The surface this nanobody covers on its target, an SH3b domain-containing protein from Streptomycetaceae, has two parts. One is a helix rich in alanine, valine and leucine. The other is a neighbouring patch of short strands and the C-terminal loop, where small residues lie beside an arginine.

Target sequence: MTDSITTRDTRDDGTQDTTATEAAVLALAAVSYPVVAQVNVRSGPGTSYAKVGTLAAGSMVTIGCQTPGQTVVGPLGTSNVWDRIGSGRYVSDTYVRTGSDGYVAPRC

Starting nanobody: QVQLVESGGGLVQAGDSLRLSCAASGRTSSLVVTAWFRQAPGKEREFVAAIRWIGGSTYYADSVRGRFTISKDNAKNTVNLRMNSLKSEDTAIYYCAALVYLPEGPGGPDYEEFYWGQGTQVTVSS

Modelled complex:
């Protein structure tokens, strides 16, 4: 709740209150979580989808939405939940410390 | 498209309590955060409280922490703000706002869209 409100010093083009208040809500929506071990980034919610990158342990990701996909046995347990962290960028939830066994973001 | 309707505003005396409600309708399955803001005459709109729909985490401005409580009712798609120990400085129009997330939306991938209610007046007299 801190950075978005205080770091948005650019004034809008005449709708200052609306932009500042929306930035505060966006900051609350943009919760980041650490990746606990090196993990492949996939183009979809499964290991059969193309690998499009990797993330090192300690990387922070923002989860936009979550969807069931291929079951993975990972460092945080076994789950079929995949985290969408960007367009065409998915990681197994078993590598992301959200502090929850369930969903922490909307379904995709 | 999400529509938000606030209710519960009114005139009360300092020390009283009020409960505001923000009912959401339409495409409510994509709700991420619902928040309350308030605006007193001649002042900027300010954040009051927010709740995440998934997980239920709550957030409060320092000026209301300990006095106001935000909660949600998933079955009714309603967010409530219980305001206790009201002070004259709480006088304002209270607005609810909601953020919706779409993985693929009209503005591109990871599209986020805001909806605002029309506001409800809270007046606290001494």

Every structure and binding outcome here is computed rather than measured. Residues are numbered sequentially along each chain, not by an antibody scheme. Each round modifies the incumbent, the best design so far.

## Round 1: Y101D/P103S

In the binder's CDR3, Tyr101 rests on target Gly64 and Cys65, while Pro103 meets target Cys65, Arg84 and Cys108, its backbone hydrogen-bonding to the arginine. Y101D/P103S against the incumbent is predicted to be weaker. No reliable pose emerges, but two small polar side chains may poorly replace the packing of two rings.

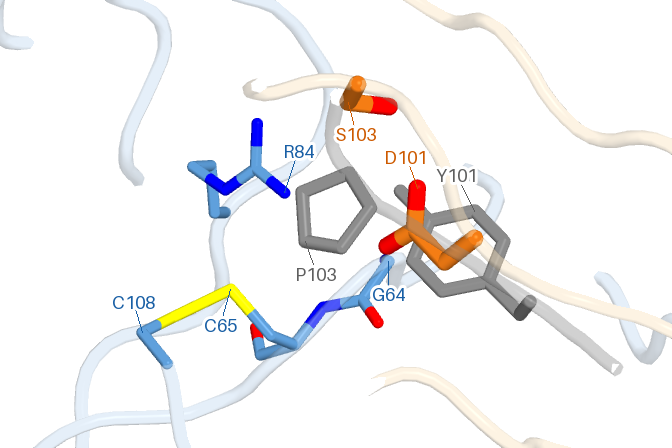
Y101D/P103S near target Gly64, Cys65, Arg84 and Cys108, with old side chains in gray, new ones in orange and target residues in blue. Here and below, any dashes link polar atoms that lie close in one sampled model; the text goes by what most predictions agree on, which may be fewer bonds.

## Round 2: V33A/Y101L

Val33 in CDR1 touches Val25 and Ala29 of the target helix, and binder Tyr101 covers target Gly64 and Cys65. Versus the incumbent, the V33A/Y101L variant is probably the weaker binder. It cannot be placed with confidence. Both side chains shrink, so lost nonpolar contact is a plausible cause.

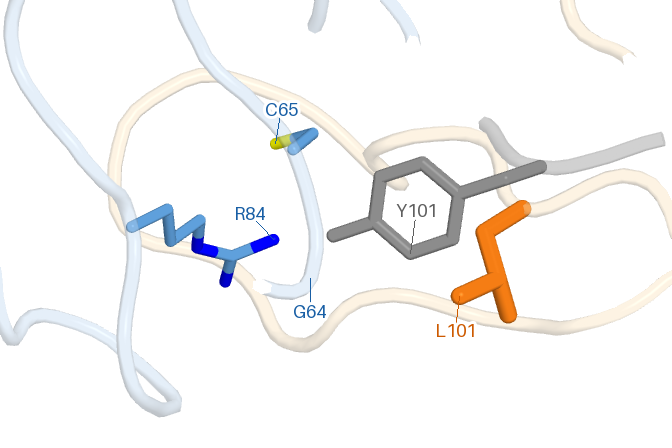
Y101L beside target Gly64, Cys65 and Arg84.

## Round 3: V33Y/L99K/D110N

Binder Val33 and Leu99 sit on the target helix, the latter at Leu26, and binder Asp110 forms a salt bridge with target Arg84. According to the structural model, V33Y/L99K/D110N decreases binding. The pose is uncertain. Crowding at the helix, a charge against leucine and removal of the salt bridge could each contribute.

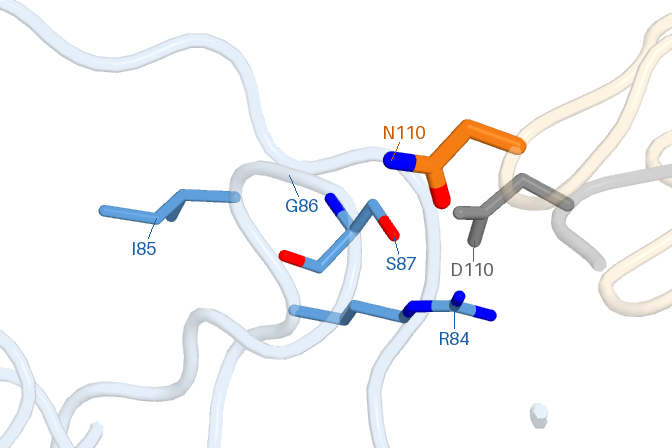
D110N beside target Arg84, Ile85, Gly86 and Ser87.

## Round 4: V32F/D110L

Val32 in CDR1 lies against target Ala29 and Pro106, while binder Asp110 pairs with target Arg84. For V32F/D110L against the incumbent, the prediction is weaker binding, and the starting design stays. No dependable pose results. Phenylalanine may be too large for the valine's place, and leucine cannot form the ion pair.

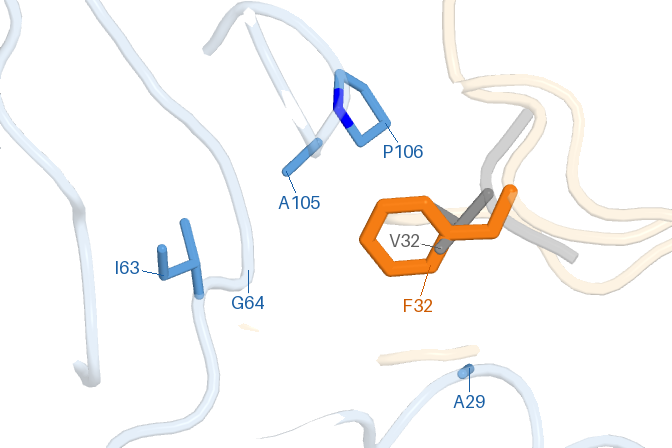
V32F among target Ala29, Ile63, Gly64, Ala105 and Pro106.

## Round 5: Y59N/E104F

Tyr59 in CDR2 leans on target Leu28, and Glu104 in CDR3 makes a salt bridge with target Arg84. Versus the incumbent, Y59N/E104F is predicted to be much the stronger binder, and both substitutions are carried forward.

Binder Asn59 only grazes target Ala24 and Leu28, and Phe104 finds no lasting partner. Elsewhere, binder Phe47, Arg52 and Ile54 gain packing against target Ala24, Leu28 and Pro106 respectively, although hydrogen bonds to target Leu28 and Arg84 disappear. The benefit may come from a better seating of these other residues. The new side chains' own contacts do not explain it, and neither can be credited alone.

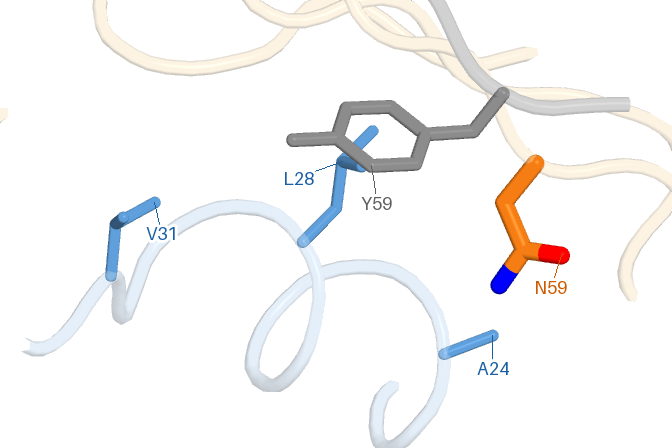
Y59N beside target Ala24, Leu28 and Val31.

## Round 6: Y101T

Binder Tyr101 still lies over target Gly64 and Cys65. According to the structural model, Y101T greatly decreases binding. Threonine hardly reaches Gly64, and the backbone of binder Gly105 and Pro106 loses hydrogen bonds to target Arg84 and Gly88. In this version of CDR3, the aromatic ring probably braces the loop beyond it.

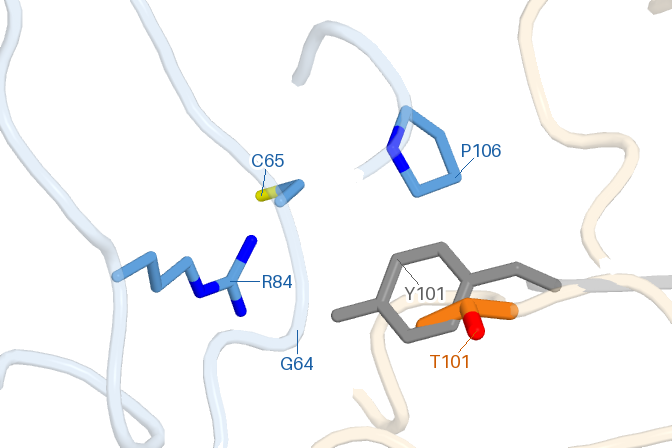
Y101T with target Gly64, Cys65, Arg84 and Pro106.

## Round 7: L102P/G107D/Y111W

Within CDR3, Leu102 has no stable contact, the Gly107 backbone hydrogen-bonds to target Ser87, and Tyr111 touches target Thr6 and Arg8. L102P/G107D/Y111W against the incumbent is computed to be weaker.

The pose shifts, bringing binder Trp111 onto target Leu26 and Ala29, while Pro102 and Asp107 hold nothing steadily. The loop's backbone bonds to target Arg84, Ser87 and Gly88 vanish, apparently without enough compensation. Replacing a flexible glycine may be responsible, though that change is not isolated.

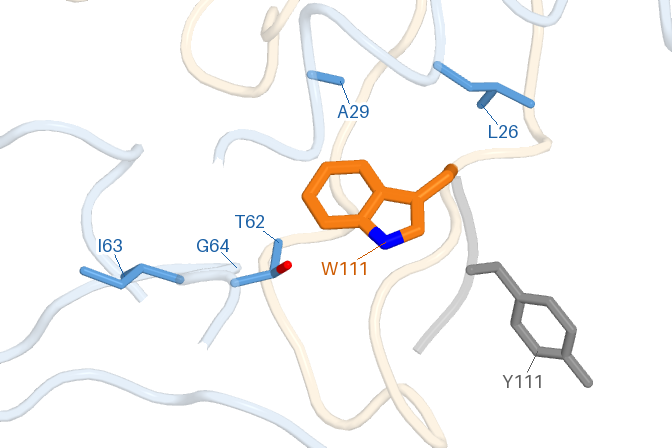
Y111W near target Leu26, Ala29 and Thr62 to Gly64, with the old binder laid onto the new pose.

## Round 8: P103Y/G107D/E113K

Binder Pro103 brushes target Arg84 and Cys108, Gly107 bonds to target Ser87, and Glu113 lies against target Arg8. Versus the incumbent, P103Y/G107D/E113K is expected to be the weaker binder.

In a shifted pose, binder Tyr103 and Asp107 lack steady partners and Lys113 only skims target Asp12. Binder Phe104 reaches target Gly64 and Arg84, but the same backbone bonds break as in round 7. This casts suspicion on the shared G107D without proving it responsible.

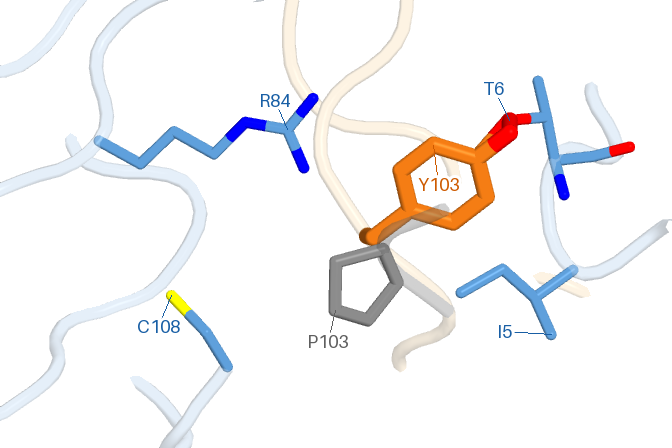
P103Y with target Ile5, Thr6, Arg84 and Cys108.

## Round 9: I51L/R52K/S57N

Arg52 in CDR2 packs against target Leu28 and Val31 and hydrogen-bonds to the backbone of target Ala29 and Val104. Binder Ile51 and Ser57 merely graze Leu28. The structural model indicates that I51L/R52K/S57N decreases binding.

Binder Leu51 and Asn57 remain marginal, while Lys52 keeps only the Leu28 contact. The likeliest reason is that lysine's single amine cannot span separate backbone carbonyls as the broad guanidinium group does, despite carrying the same charge.

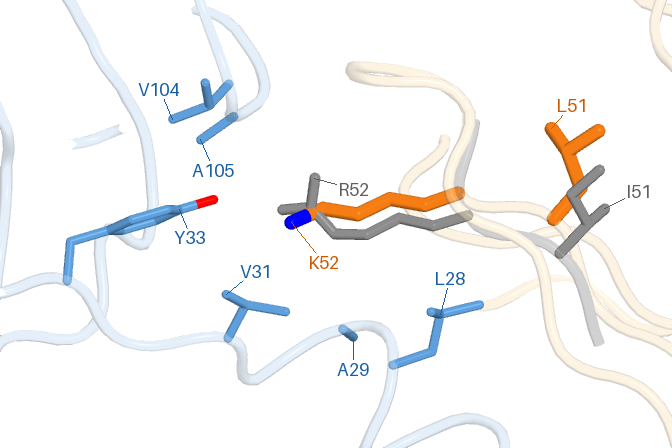
R52K and I51L with target Leu28, Ala29, Val31, Tyr33, Val104 and Ala105.

## Round 10: Y101T/L102P/Y111W

Binder Tyr101 covers target Gly64 and Cys65, Leu102 has no regular partner, and Tyr111 meets target Thr6 and Arg8. Y101T/L102P/Y111W against the incumbent is predicted to be stronger, and all three substitutions are kept.

The pose moves. Binder Thr101 now sits on target Cys65, Pro102 takes over target Gly64, and Trp111 bridges helix and strand at target Ala29, Ala30 and Thr62. Binder Ala35 and Phe47 add helix contacts, though some CDR3 backbone bonds are lost.

Each of these substitutions has already appeared in a losing variant, so context matters. Threonine and proline plausibly share the surface that tyrosine covered alone, in a rearranged loop that also accommodates the large indole.

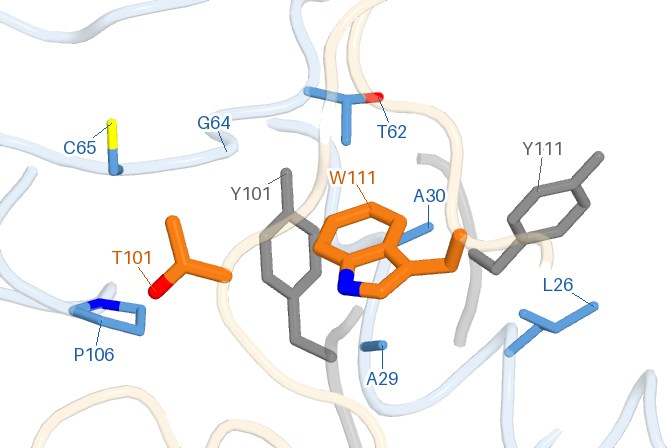
Y111W and Y101T with target Leu26, Ala29, Ala30, Thr62, Gly64, Cys65 and Pro106.

## Round 11: F104T

In the new incumbent, binder Phe104 spreads across target Gly64, Cys65 and the stretch from Arg84 to Ser87. Versus that design, F104T is predicted to be a far weaker binder. Threonine only brushes target Cys108, and the pose shifts, loosening contacts with the helix. Glycines leave the target backbone open to a flat ring, and a short branched side chain probably cannot cover it.

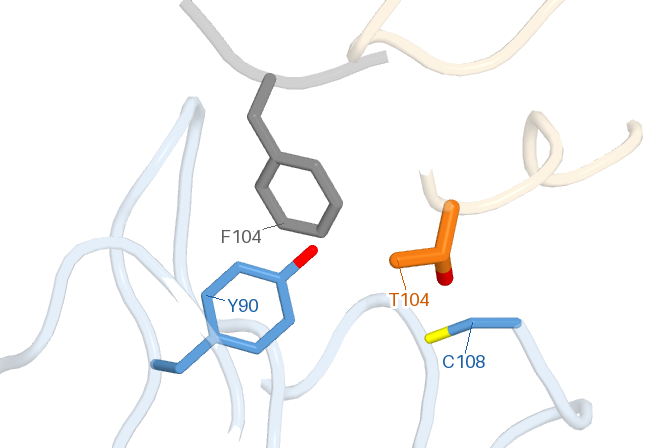
F104T near target Tyr90 and Cys108, with the old binder superposed on the new pose.

## Round 12: T58A

Thr58 in CDR2 makes only glancing contact with target Leu28. According to the structural model, T58A leaves binding essentially unaffected, and it is not adopted. Alanine touches Leu28 just as lightly, and binder Arg52 gains a bond to the backbone of target Ala29 without evident benefit. Position 58 appears peripheral.

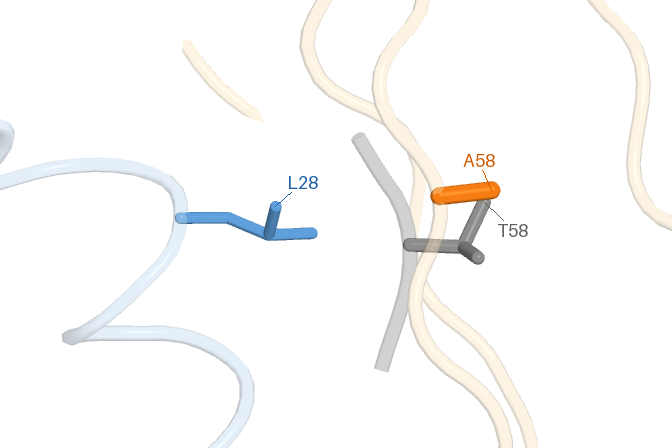
T58A beside target Leu28.

## Round 13: V33I/W111P/F114L

Binder Val33 fits against target Val25, Leu28 and Ala29, Trp111 against target Ala29, Ala30 and Thr62, and Phe114 against target Glu22 and Val25. V33I/W111P/F114L against the incumbent is computed to be far weaker. No convincing pose is found. Removing two aromatic rings probably strips cover from the helix, though the added bulk at 33 or proline's backbone constraint could also matter.

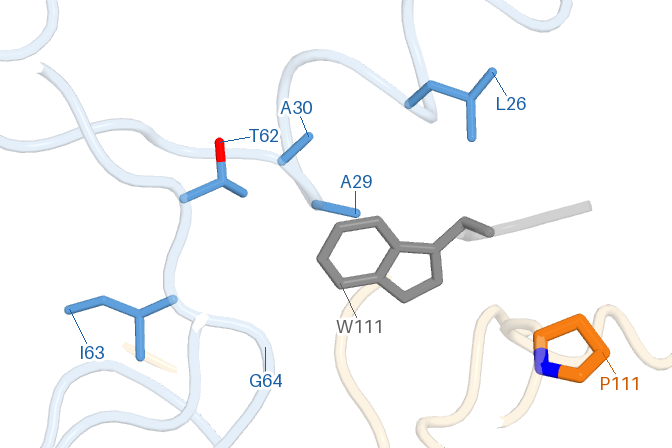
W111P near target Leu26, Ala29, Ala30 and Thr62 to Gly64, with the variant laid onto the earlier pose.

## Round 14: T101P

Binder Thr101 contacts target Cys65. Versus the incumbent, T101P is expected to be much the weaker binder. Proline keeps that contact, yet the pose shifts: binder Ala35 leaves target Val25, and Arg52 loses its bond to target Leu28 and its packing on target Val31. Consecutive prolines at 101 to 103 may force a loop shape that unseats the rest of the binder.

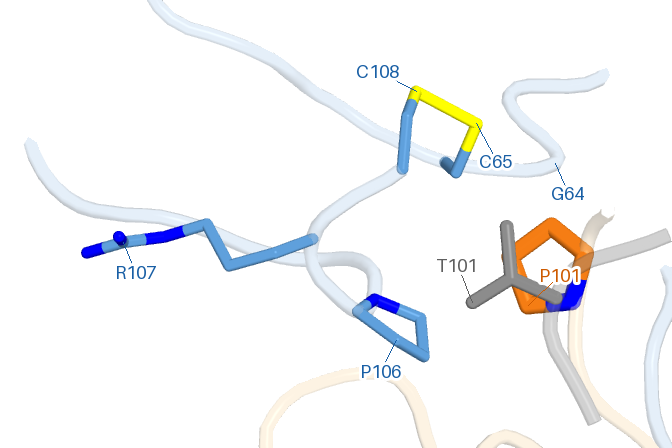
T101P with target Gly64, Cys65 and Pro106 to Cys108.

## Round 15: E112K

Glu112 in CDR3 has no persistent contact with the target. According to the structural model, E112K increases binding, and the variant becomes the incumbent. Lysine just reaches target Thr7 and Arg8. Such faint contacts, one with a like charge, do not explain the gain, although longer-range electrostatics or an effect on loop shape might.

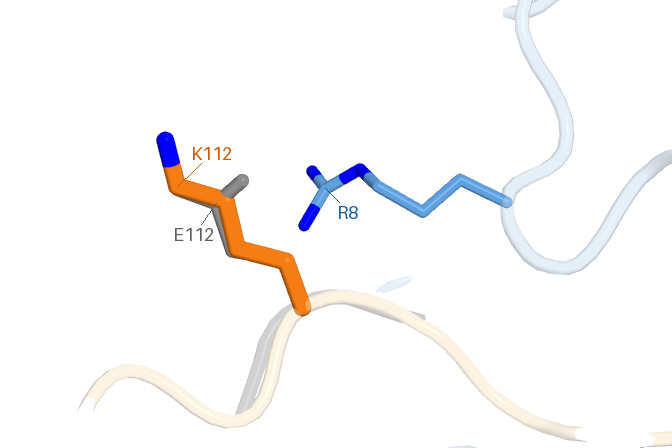
E112K near target Arg8, with the old binder laid onto the new pose.

## Round 16: L99Q/Y115R

Leu99 in CDR3 nestles against target Val25 and Leu26, whereas binder Tyr115 has no steady partner. For L99Q/Y115R against the incumbent, the prediction is far weaker binding. Gln99 touches target Ala29 instead, Arg115 stays unengaged, and binder Ala35, Phe47 and Thr101 lose contacts. A polar amide probably suits this nonpolar helix face poorly, although an indirect effect of the arginine cannot be excluded.

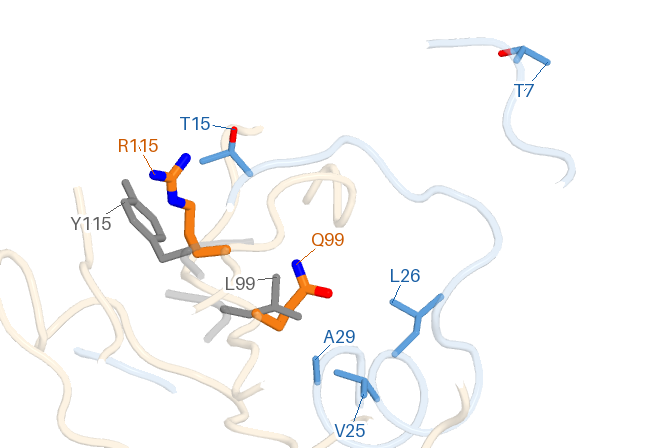
L99Q/Y115R with target Thr7, Thr15, Val25, Leu26 and Ala29.

## Round 17: G108V

Gly108 in CDR3 lightly touches target Ile85 and Gly86. Versus the incumbent, G108V is modelled as a far weaker binder. The valine backbone bonds to target Ser87, but in the altered pose binder Pro102 and Phe104 both leave target Gly64, and binder Arg45 approaches the like-charged target Arg8. Glycine may permit a turn or close approach that valine obstructs.

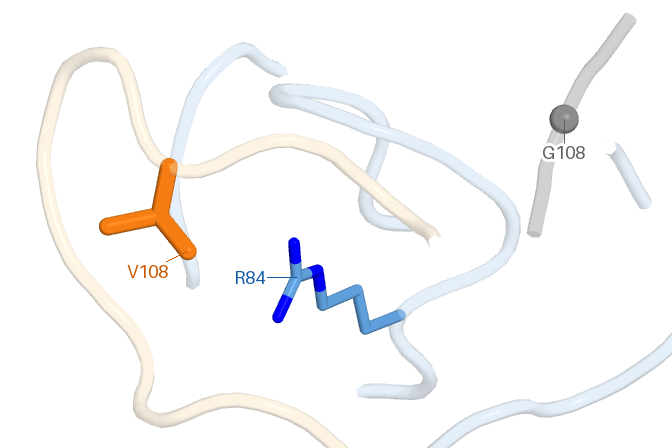
G108V near target Arg84, with the old binder superposed on the new pose.

## Round 18: P102N/F114Y

Binder Pro102 rests on target Gly64, and Phe114 on target Thr7, Glu22 and Val25. In the structural model, P102N/F114Y sharply decreases binding. The pose changes, Asn102 has no stable contact, and Tyr114 retains only Val25. Binder Leu99 also parts from target Leu26. A looser loop and a hydroxyl that is costly to bury are both plausible causes.

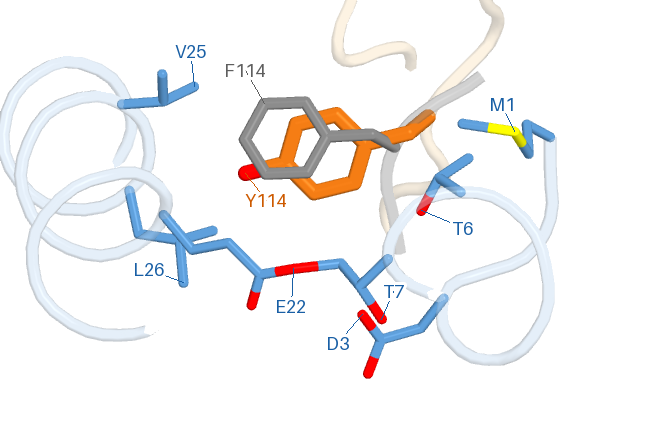
F114Y among target residues including Thr6, Thr7, Glu22, Val25 and Leu26.

## What the target asks of a binder

The best design overall is the incumbent from round 15, carrying Y59N/Y101T/L102P/E104F/Y111W/E112K. Its interface is modelled with confidence, and it is predicted to bind far better than the starting nanobody.

Final nanobody: QVQLVESGGGLVQAGDSLRLSCAASGRTSSLVVTAWFRQAPGKEREFVAAIRWIGGSTNYADSVRGRFTISKDNAKNTVNLRMNSLKSEDTAIYYCAALVTPPFGPGGPDWKEFYWGQGTQVTVSS

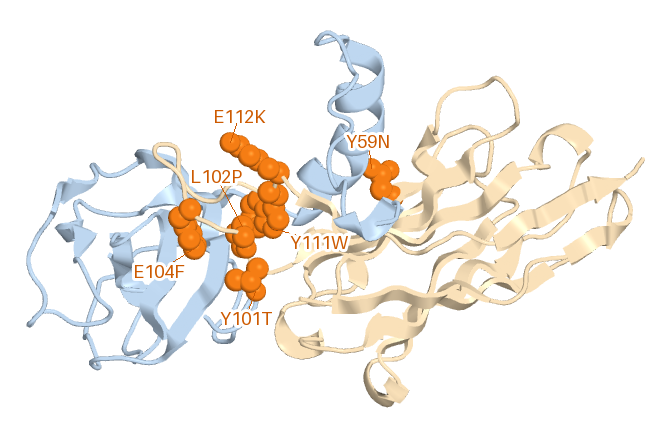
The whole final complex, with the target in pale blue, the binder in pale orange and side chains that differ from the start as orange spheres.

Along the target helix from Thr21 to Ala29, the predictions favor a nonpolar binder face: compact side chains at Val32, Val33 and Ala35, aliphatic Leu99, and aromatic Phe37, Phe47 and Phe114. In CDR2 they favor arginine at 52, to bond with the backbone of target Leu28 and Val104, with Ile54 lying on the target's C-terminal loop.

Over the strands, they favor a flat aromatic ring at binder position 104, supported by Thr101, Pro102 and Trp111 as a set and by glycine at 108. Lysine is preferred to glutamate at 112 for reasons the contacts leave open, and position 58 tolerates alanine.

The predictions argue most directly against threonine at binder position 104, proline at 101, valine at 108, and trimming Tyr101 without its accompanying changes. Combined substitutions also caution against polar residues at 99, lysine at 52, aspartate at 107 and added bulk at 32 or 33. A new local contact appears to be worth little if it costs the binder its fit across helix and strands together.